Target, an OmpR/PhoB-type domain-containing protein from Vibrio: MNNVLQKARTTDSTIRIGELNYNPFSRELSNSEGSVSLEQRNLDILELLLENVGIPQTSEDIIERIWDSKFVSKNVISNRISSLRATLRDLDQTNDPNKTLITYPKKGYYLNPESVSILDIKKKRLRQEKRKRKI

Starting nanobody, numbered sequentially like the target: EVKLVESGGGLVQPGGSLRLSCAASGSTDNINVMGWYRQTPGKQRDLVADILTIGRTDYGDSVKGRFTISRDNTKNTVYLQMNSLKPEDTAVYYCYGFSYDQTEYWGQGTQVTVSS

Here is the predicted structure of the unmutated complex.
């Protein structure tokens, strides 16, 4: 599933990113201690990456999708990616942000599919049922 | 630090096949991309193929459909299956690694020669 954002919205679910939760309705990242709101452009980039999990998005793709102006430089995008990684580092003490939000050389940026999943009450209940069947 | 060691080069007739291997050692958990570049005399290194840890691949236009890259993450080894070889595929083939901290690693290269 590449469009994790749309799936989560249609199922009223929270998205897990590493050890963090992203609520696609409140548009907040959270950990066990609290939540933050991202700056609007960083949030737009995060959501674009959540629409394309595992598929590299070039700086040009990001500019075209999110900005109305083709005069935004690639340095703006790389700085925004650095800012997102810094937020991940601050909130997630366990995972390396470079392994969650990945640079693919000359091909772009993407979220690691192994770091992203949808949290569903039905999935949590099923895990609890499987644990109860252990003798 | 990562060390890349290539093997499998050699001489082959046009239309033949070769399989290259590259084993990575050291801090291999940090390697995001592995792949192959090639260089002919007087030219720059050109992408042949690369592969991400997650299995996504990319190929140079001149080898698409003839070459296949694969990766064994448990052995930290990348393979290049080269089929339907042509004289223009003659080059030194370099193993390439790219880490999550954006460090590039290069192997020493292995010669592939396609000649009658």
């Amino acid at each position: 599933m590449n469009n994790v954002l749309q799936k989560a919205r249609t199922t009223d679910s929270t998205i897990r990113i590493g050890e963090l939760n992203y609520n696609p309705f409140s548009r907040e990242l959270s950990n066990s201690e609290g939540s933050v709101s991202l700056e609007q452009r960083n949030l737009d980039i995060l959501e674009l990456l959540l629409e394309n999990v595992g598929i590299p998005q070039t700086s040009e793709d990001i500019i075209e999708r999110i900005w109305d102006s083709k005069f935004v430089s690639k340095n703006v995008i790389s700085n925004r990616i650095s800012s997102l990684r810094a937020t991940l580092r601050d909130l997630d003490q366990t995972n390396d942000p470079n392994k969650t939000l990945i640079t693919y050389p000359k091909k772009g940026y993407y979220l690691n599919p192994e770091s992203v999943s949808i949290l569903d009450i039905k999935k949590k209940r099923l895990r609890q049922e499987k644990r109860k069947r252990k003798i | 630090e990562v060390k890349l060691v290539e093997s499998g080069g050699g001489l082959v007739q046009p239309g033949g096949s070769l399989r290259l291997s590259c084993a990575a050692s050291g801090s291999t958990d940090n390697i995001n991309v592995m792949g192959w570049y090639r260089q002919t005399p007087g030219k720059q290194r050109d992408l042949v193929a690369d592969i991400l840890t997650i299995g996504r691949t990319d190929y140079g236009d001149s080898v698409k459909g003839r070459f296949t890259i694969s990766r064994d993450n448990t052995k930290n080894t990348v393979y290049l299956q080269m089929n339907s070889l042509k004289p223009e595929d003659t080059a030194v083939y370099y193993c390439y690694g790219f880490s999550y901290d954006q460090t590039e690693y290069w192997g020493q290269g292995t010669q592939v020669t396609v000649s009658s």

All structures and binding outcomes here are computed predictions, not measurements.

## Position 96

The starting nanobody is the first parent, and it has no reliably modelled pose. What does p.Tyr96Pro in its CDR3 loop do?

Prediction: Computed binding is about unchanged, and the parent stays. Pro96 makes no consistent contact with the target.

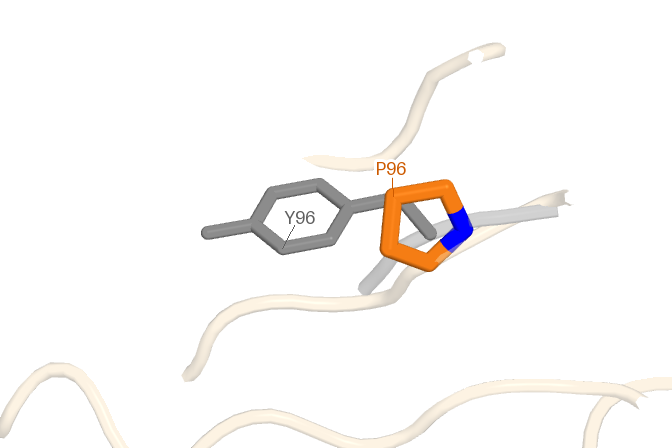
p.Tyr96Pro in overlay, with no target residue near enough to draw; close-ups show old side chains gray, new ones orange and target residues blue. Throughout, dashed lines are the polar contacts of just the one model drawn; the text counts only contacts that most of the models share.

## Position 50

With the parent's contacts still undefined, how does p.Asp50Thr in CDR2 fare?

Prediction: Computed binding goes down, so Asp50 stays. Neither design settles into a dependable pose, leaving no contacts to explain the difference.

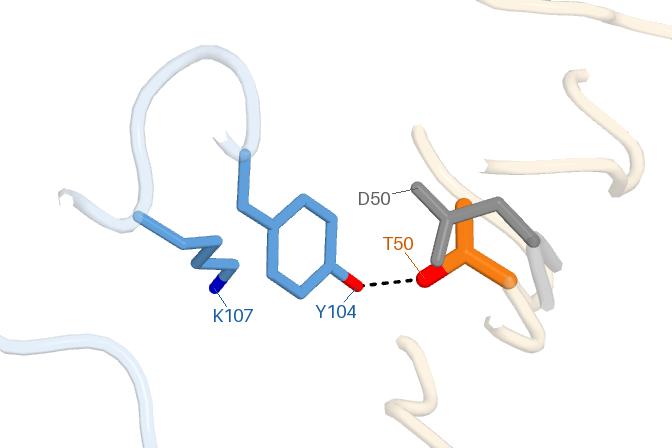
p.Asp50Thr with target Tyr104 and Lys107.

## Position 58

Asp58 in CDR2 also has no known partner. What follows from p.Asp58Asn?

Prediction: Predicted binding is stronger, and this variant becomes the parent. A pose emerges in which Asn58 grazes the target's Tyr104 and Lys107. The site may prefer a neutral amide, though such light contacts explain little.

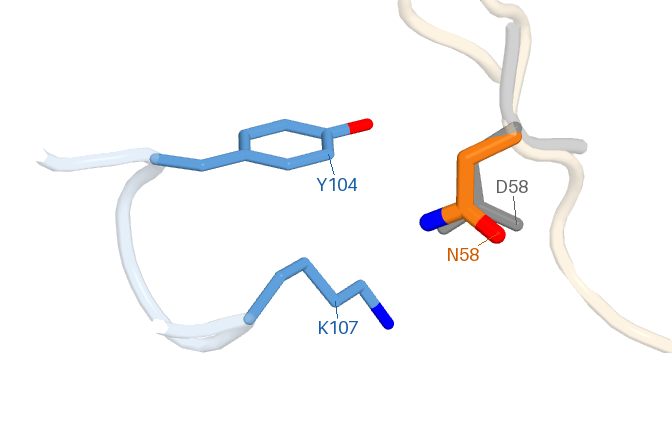
p.Asp58Asn with target Tyr104 and Lys107.

## Position 56

Arg56 in CDR2 hydrogen-bonds to the backbone of target Gly54. What is the effect of p.Arg56Leu?

Prediction: The substitution is expected to enhance affinity and is carried forward. Leu56 rests against target Pro56, whose nonpolar ring probably suits a hydrophobic partner. The gain comes despite two further hydrogen bonds disappearing: binder Asn30 to target Lys99, and binder Asn32 to the backbone of target Thr103.

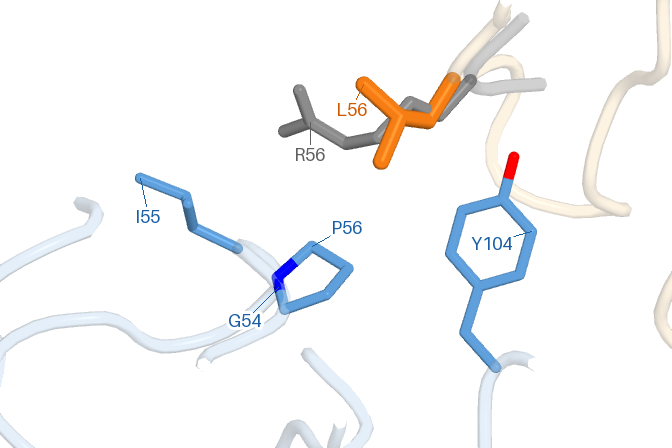
p.Arg56Leu with target Gly54, Ile55, Pro56 and Tyr104.

## Position 56 again

The parent's Leu56 now sits against target Pro56. How does its isomer compare, in p.Leu56Ile?

Prediction: Computed binding goes down, and leucine remains. Ile56 only brushes target Gly54 and Pro56. Isoleucine branches closer to the backbone, so shape appears to matter as well as hydrophobicity.

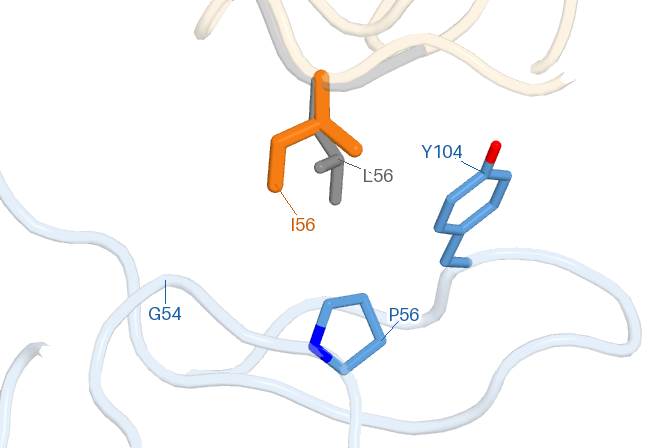
p.Leu56Ile with target Gly54, Pro56 and Tyr104.

## Positions 33 and 58

Val33 in CDR1 lies against target Tyr104, while Asn58 lightly touches that tyrosine and target Lys107. What happens when p.Val33Trp and p.Asn58Gln are combined?

Prediction: Predicted binding is much weaker, and neither is kept. The variant has no reliable pose. Tryptophan may crowd the target's tyrosine, but the two substitutions cannot be judged separately.

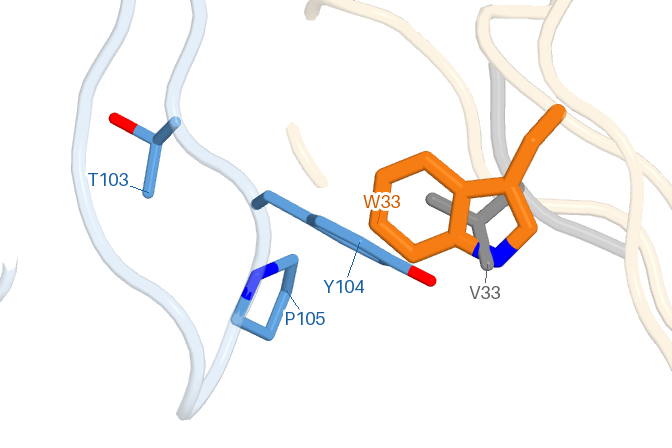
p.Val33Trp with target Thr103, Tyr104 and Pro105.

## Position 96 again

In the current parent, Tyr96 just reaches target Pro105. What does p.Tyr96Met do?

Prediction: It is expected to reduce affinity, so Tyr96 stays. Met96 has no steady partner. Binder Asn30 regains its hydrogen bond to target Lys99 and binder Asn58 packs against target Lys107, so the contacts do not readily explain the decline.

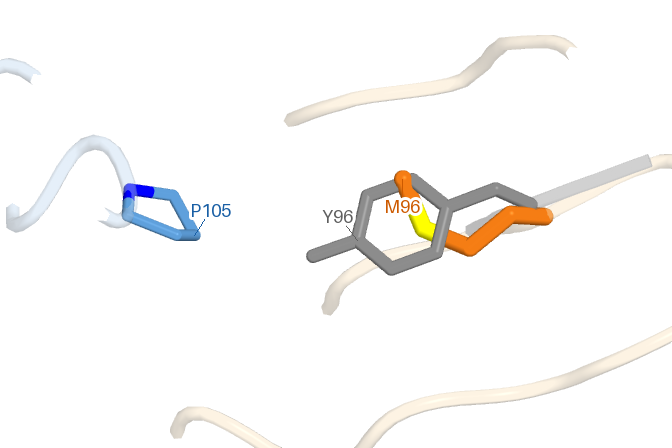
p.Tyr96Met with target Pro105.

## Position 100

Tyr100 in CDR3 nestles against target Asn98, Lys99 and Ile102. How does p.Tyr100Asp fare?

Prediction: Computed binding goes down sharply, and the parent is retained. No dependable pose remains. A small, charged aspartate probably cannot replace the ring's broad packing surface, even with a target lysine nearby.

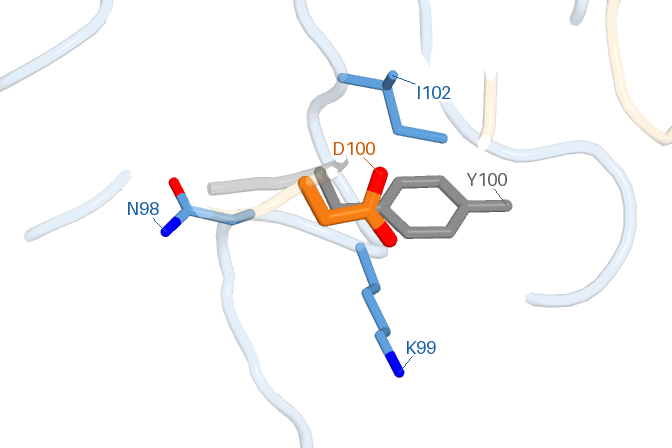
p.Tyr100Asp in overlay with target Asn98, Lys99 and Ile102.

## Position 52

Leu52 in CDR2 contacts two target rings, Tyr104 and Tyr110. What comes of p.Leu52Trp?

Prediction: Predicted binding is far weaker, so Leu52 stays. The variant cannot be placed with confidence. The large indole ring may simply not fit beside the two tyrosines.

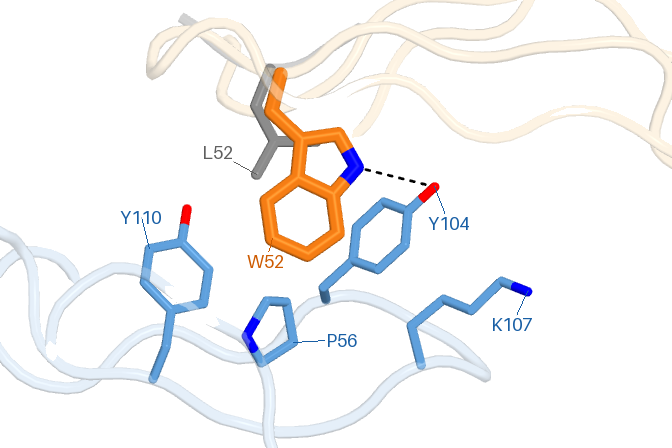
p.Leu52Trp with target Pro56, Tyr104, Lys107 and Tyr110.

## Position 101

Asp101 in CDR3 makes only glancing contact with target Asn98. What is the effect of p.Asp101Leu?

Prediction: The substitution is expected to reduce affinity greatly and is dropped. The pose becomes uncertain. So slight a contact does not account for this; aspartate may instead support the loop's shape or suit its exposure to water.

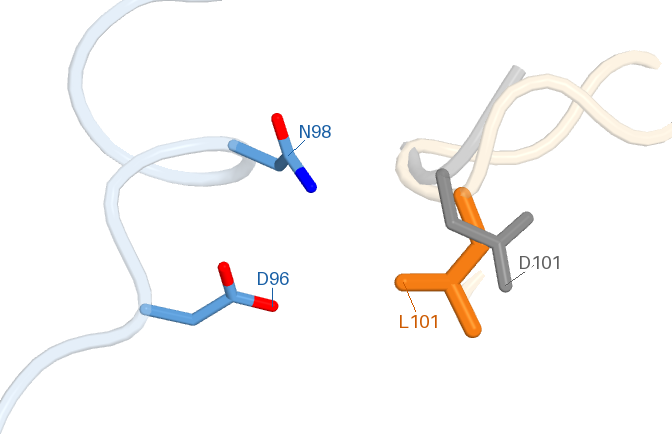
p.Asp101Leu in overlay with target Asp96 and Asn98.

## Position 33

The parent's Val33 still leans on target Tyr104. What does p.Val33Ile do on its own?

Prediction: Computed binding goes up, making this the new parent. Ile33 meets the same tyrosine. Its extra carbon plausibly fills the space better while preserving valine's branched, nonpolar character.

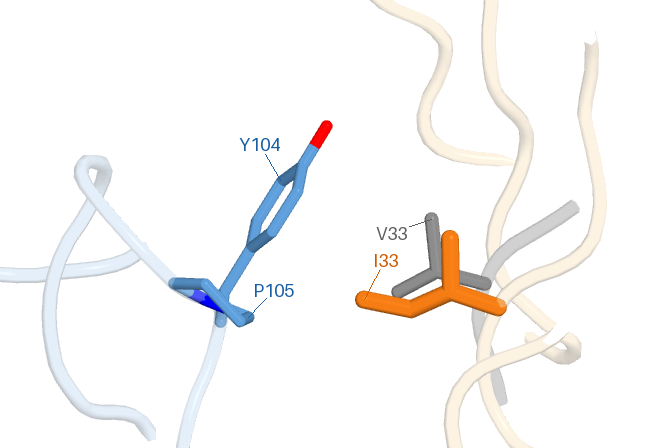
p.Val33Ile with target Tyr104 and Pro105.

## Position 30

Asn30 in CDR1 skims target Lys99. How does p.Asn30Leu compare?

Prediction: Predicted binding is weaker, and Asn30 is retained. Leu30 finds no lasting contact, and binder Asn32 loses its hydrogen bond to target Tyr110. Asparagine may help hold CDR1 in a shape that positions its neighbors.

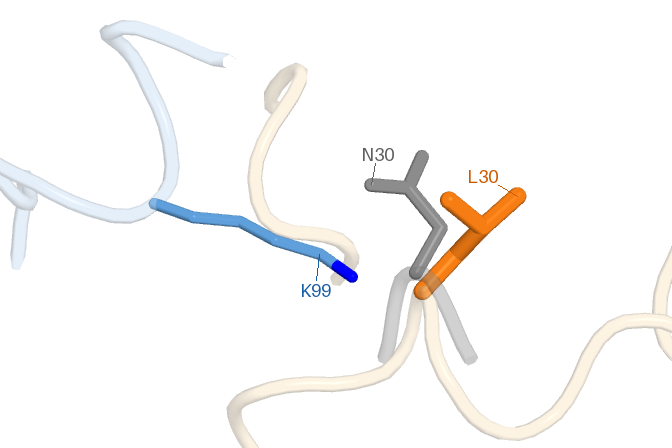
p.Asn30Leu with target Lys99.

## Positions 28 and 102

Thr28 in CDR1 has no consistent target contact, and Gln102 in CDR3 lies against target Thr103. What follows from p.Thr28Val together with p.Gln102Glu?

Prediction: The pair is expected to enhance affinity, and both enter the parent. Val28 also lacks a steady partner. Glu102 keeps the packing against target Thr103, adds a hydrogen bond to it and forms a salt bridge with target Arg85. That charge pairing is a plausible contributor, though neither substitution is tested alone.

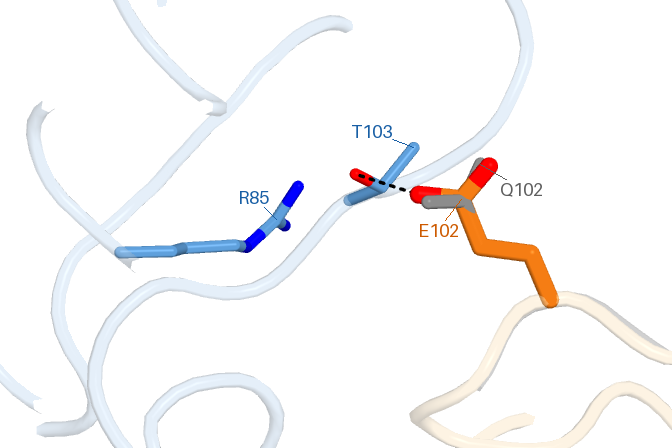
p.Gln102Glu with target Arg85 and Thr103.

## Position 102

The parent's Glu102 engages both Arg85 and Thr103 on the target. What does p.Glu102Gly do?

Prediction: Computed binding goes down, so glutamate stays. Gly102 holds neither partner, suggesting that the side chain contributes, although glycine may also loosen the loop. Elsewhere, binder Asn30 gains a hydrogen bond to target Lys99, while binder Asn32 loses its bond to target Tyr110.

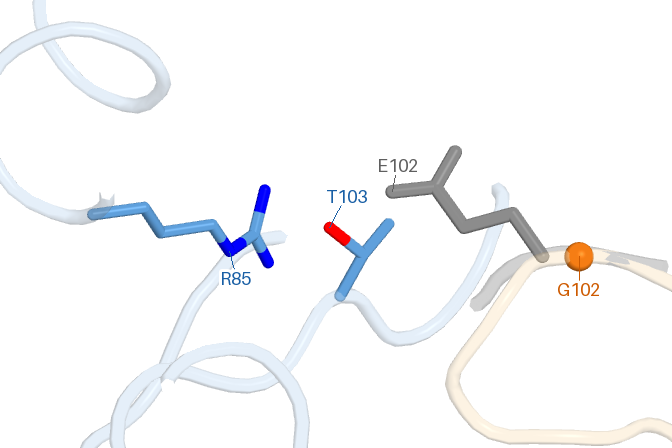
p.Glu102Gly with target Arg85 and Thr103.

## Positions 52 and 99

Leu52 touches target Tyr104 and Tyr110, whereas Ser99 in CDR3 has no regular partner. How do p.Leu52Pro and p.Ser99Gly fare together?

Prediction: Predicted binding is essentially the same, and the parent stands. Pro52 packs against target Tyr104 only, and Gly99 makes no steady contact. Position 52 may tolerate a smaller nonpolar residue, unless the two substitutions offset each other.

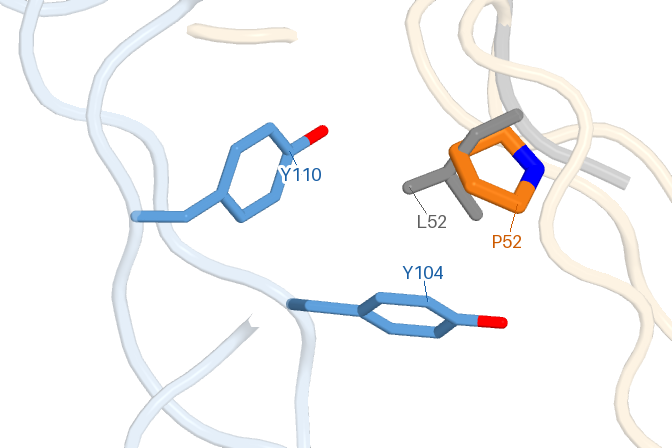
p.Leu52Pro with target Tyr104 and Tyr110.

## Positions 30 and 33

Asn30 grazes target Lys99, and Ile33 rests on target Tyr104. What comes of p.Asn30Glu with p.Ile33Pro?

Prediction: The combination is expected to reduce affinity and is not adopted. Glu30 forms no lasting contact, despite a charge opposite to the lysine's. Pro33 packs against target Tyr104 and Pro105, and binder Phe98 gains contact with target Thr103. These added contacts do not explain the decline; either substitution might disturb CDR1.

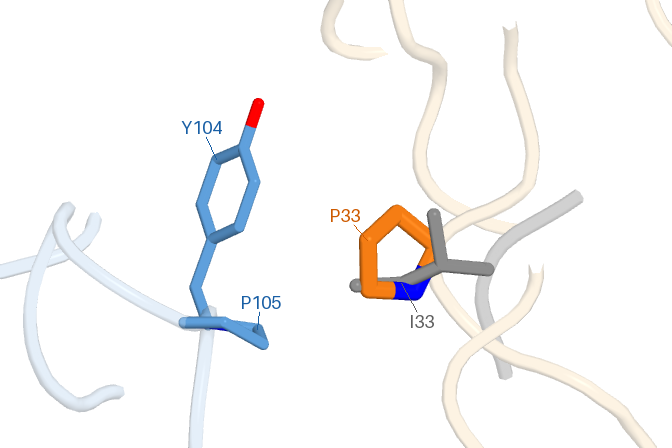
p.Ile33Pro with target Tyr104 and Pro105.

## What the target wants

The best design carries p.Thr28Val, p.Val33Ile, p.Arg56Leu, p.Asp58Asn and p.Gln102Glu. Its predicted binding is far stronger than the starting nanobody's, and its interface is modelled with confidence.

Final sequence: EVKLVESGGGLVQPGGSLRLSCAASGSVDNINIMGWYRQTPGKQRDLVADILTIGLTNYGDSVKGRFTISRDNTKNTVYLQMNSLKPEDTAVYYCYGFSYDETEYWGQGTQVTVSS

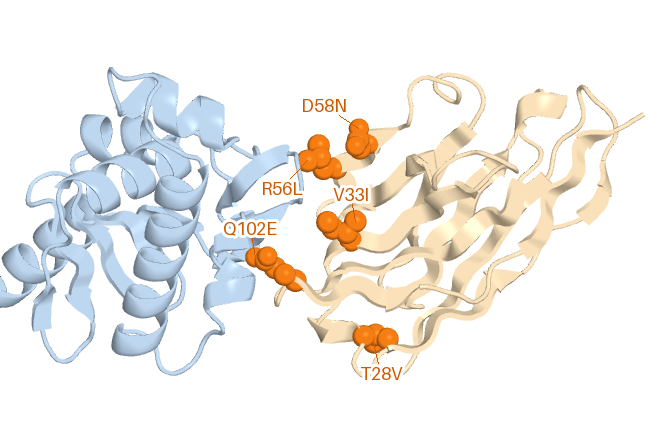
The final complex, with the target pale blue, the binder pale orange and side chains that differ from the start as orange spheres.

The predictions favor moderately sized nonpolar side chains around the target's tyrosines and prolines. Binder Ile33 and Leu52 meet target Tyr104, binder Leu52 and Ile54 meet target Tyr110, and binder Ile54 also reaches target Pro113. At binder position 56, leucine suits target Pro56 better than arginine or isoleucine does. In CDR3, the aromatic Tyr100 covers target Asn98, Lys99 and Ile102, while binder Phe98 lies against target Pro105. The binder's Ile54 and Phe98 are never varied, so their roles rest on the model alone.

Polar contacts complete the interface. The predictions favor an acidic side chain at binder position 102, facing target Arg85 and Thr103. Binder Asp50 hydrogen-bonds to target Tyr104, binder Asn32 to target Tyr110, and the backbone of binder Asp29 to target Lys99. The binder's Asn30, Asn58, Tyr96 and Asp101 also appear worth keeping despite their light contacts.

The predictions disfavor tryptophan at binder position 52, aspartate at 100 and leucine at 101 most strongly, along with tryptophan at 33 paired with glutamine at 58. They also argue against threonine at 50, leucine at 30, methionine at 96, glycine at 102, and glutamate at 30 paired with proline at 33.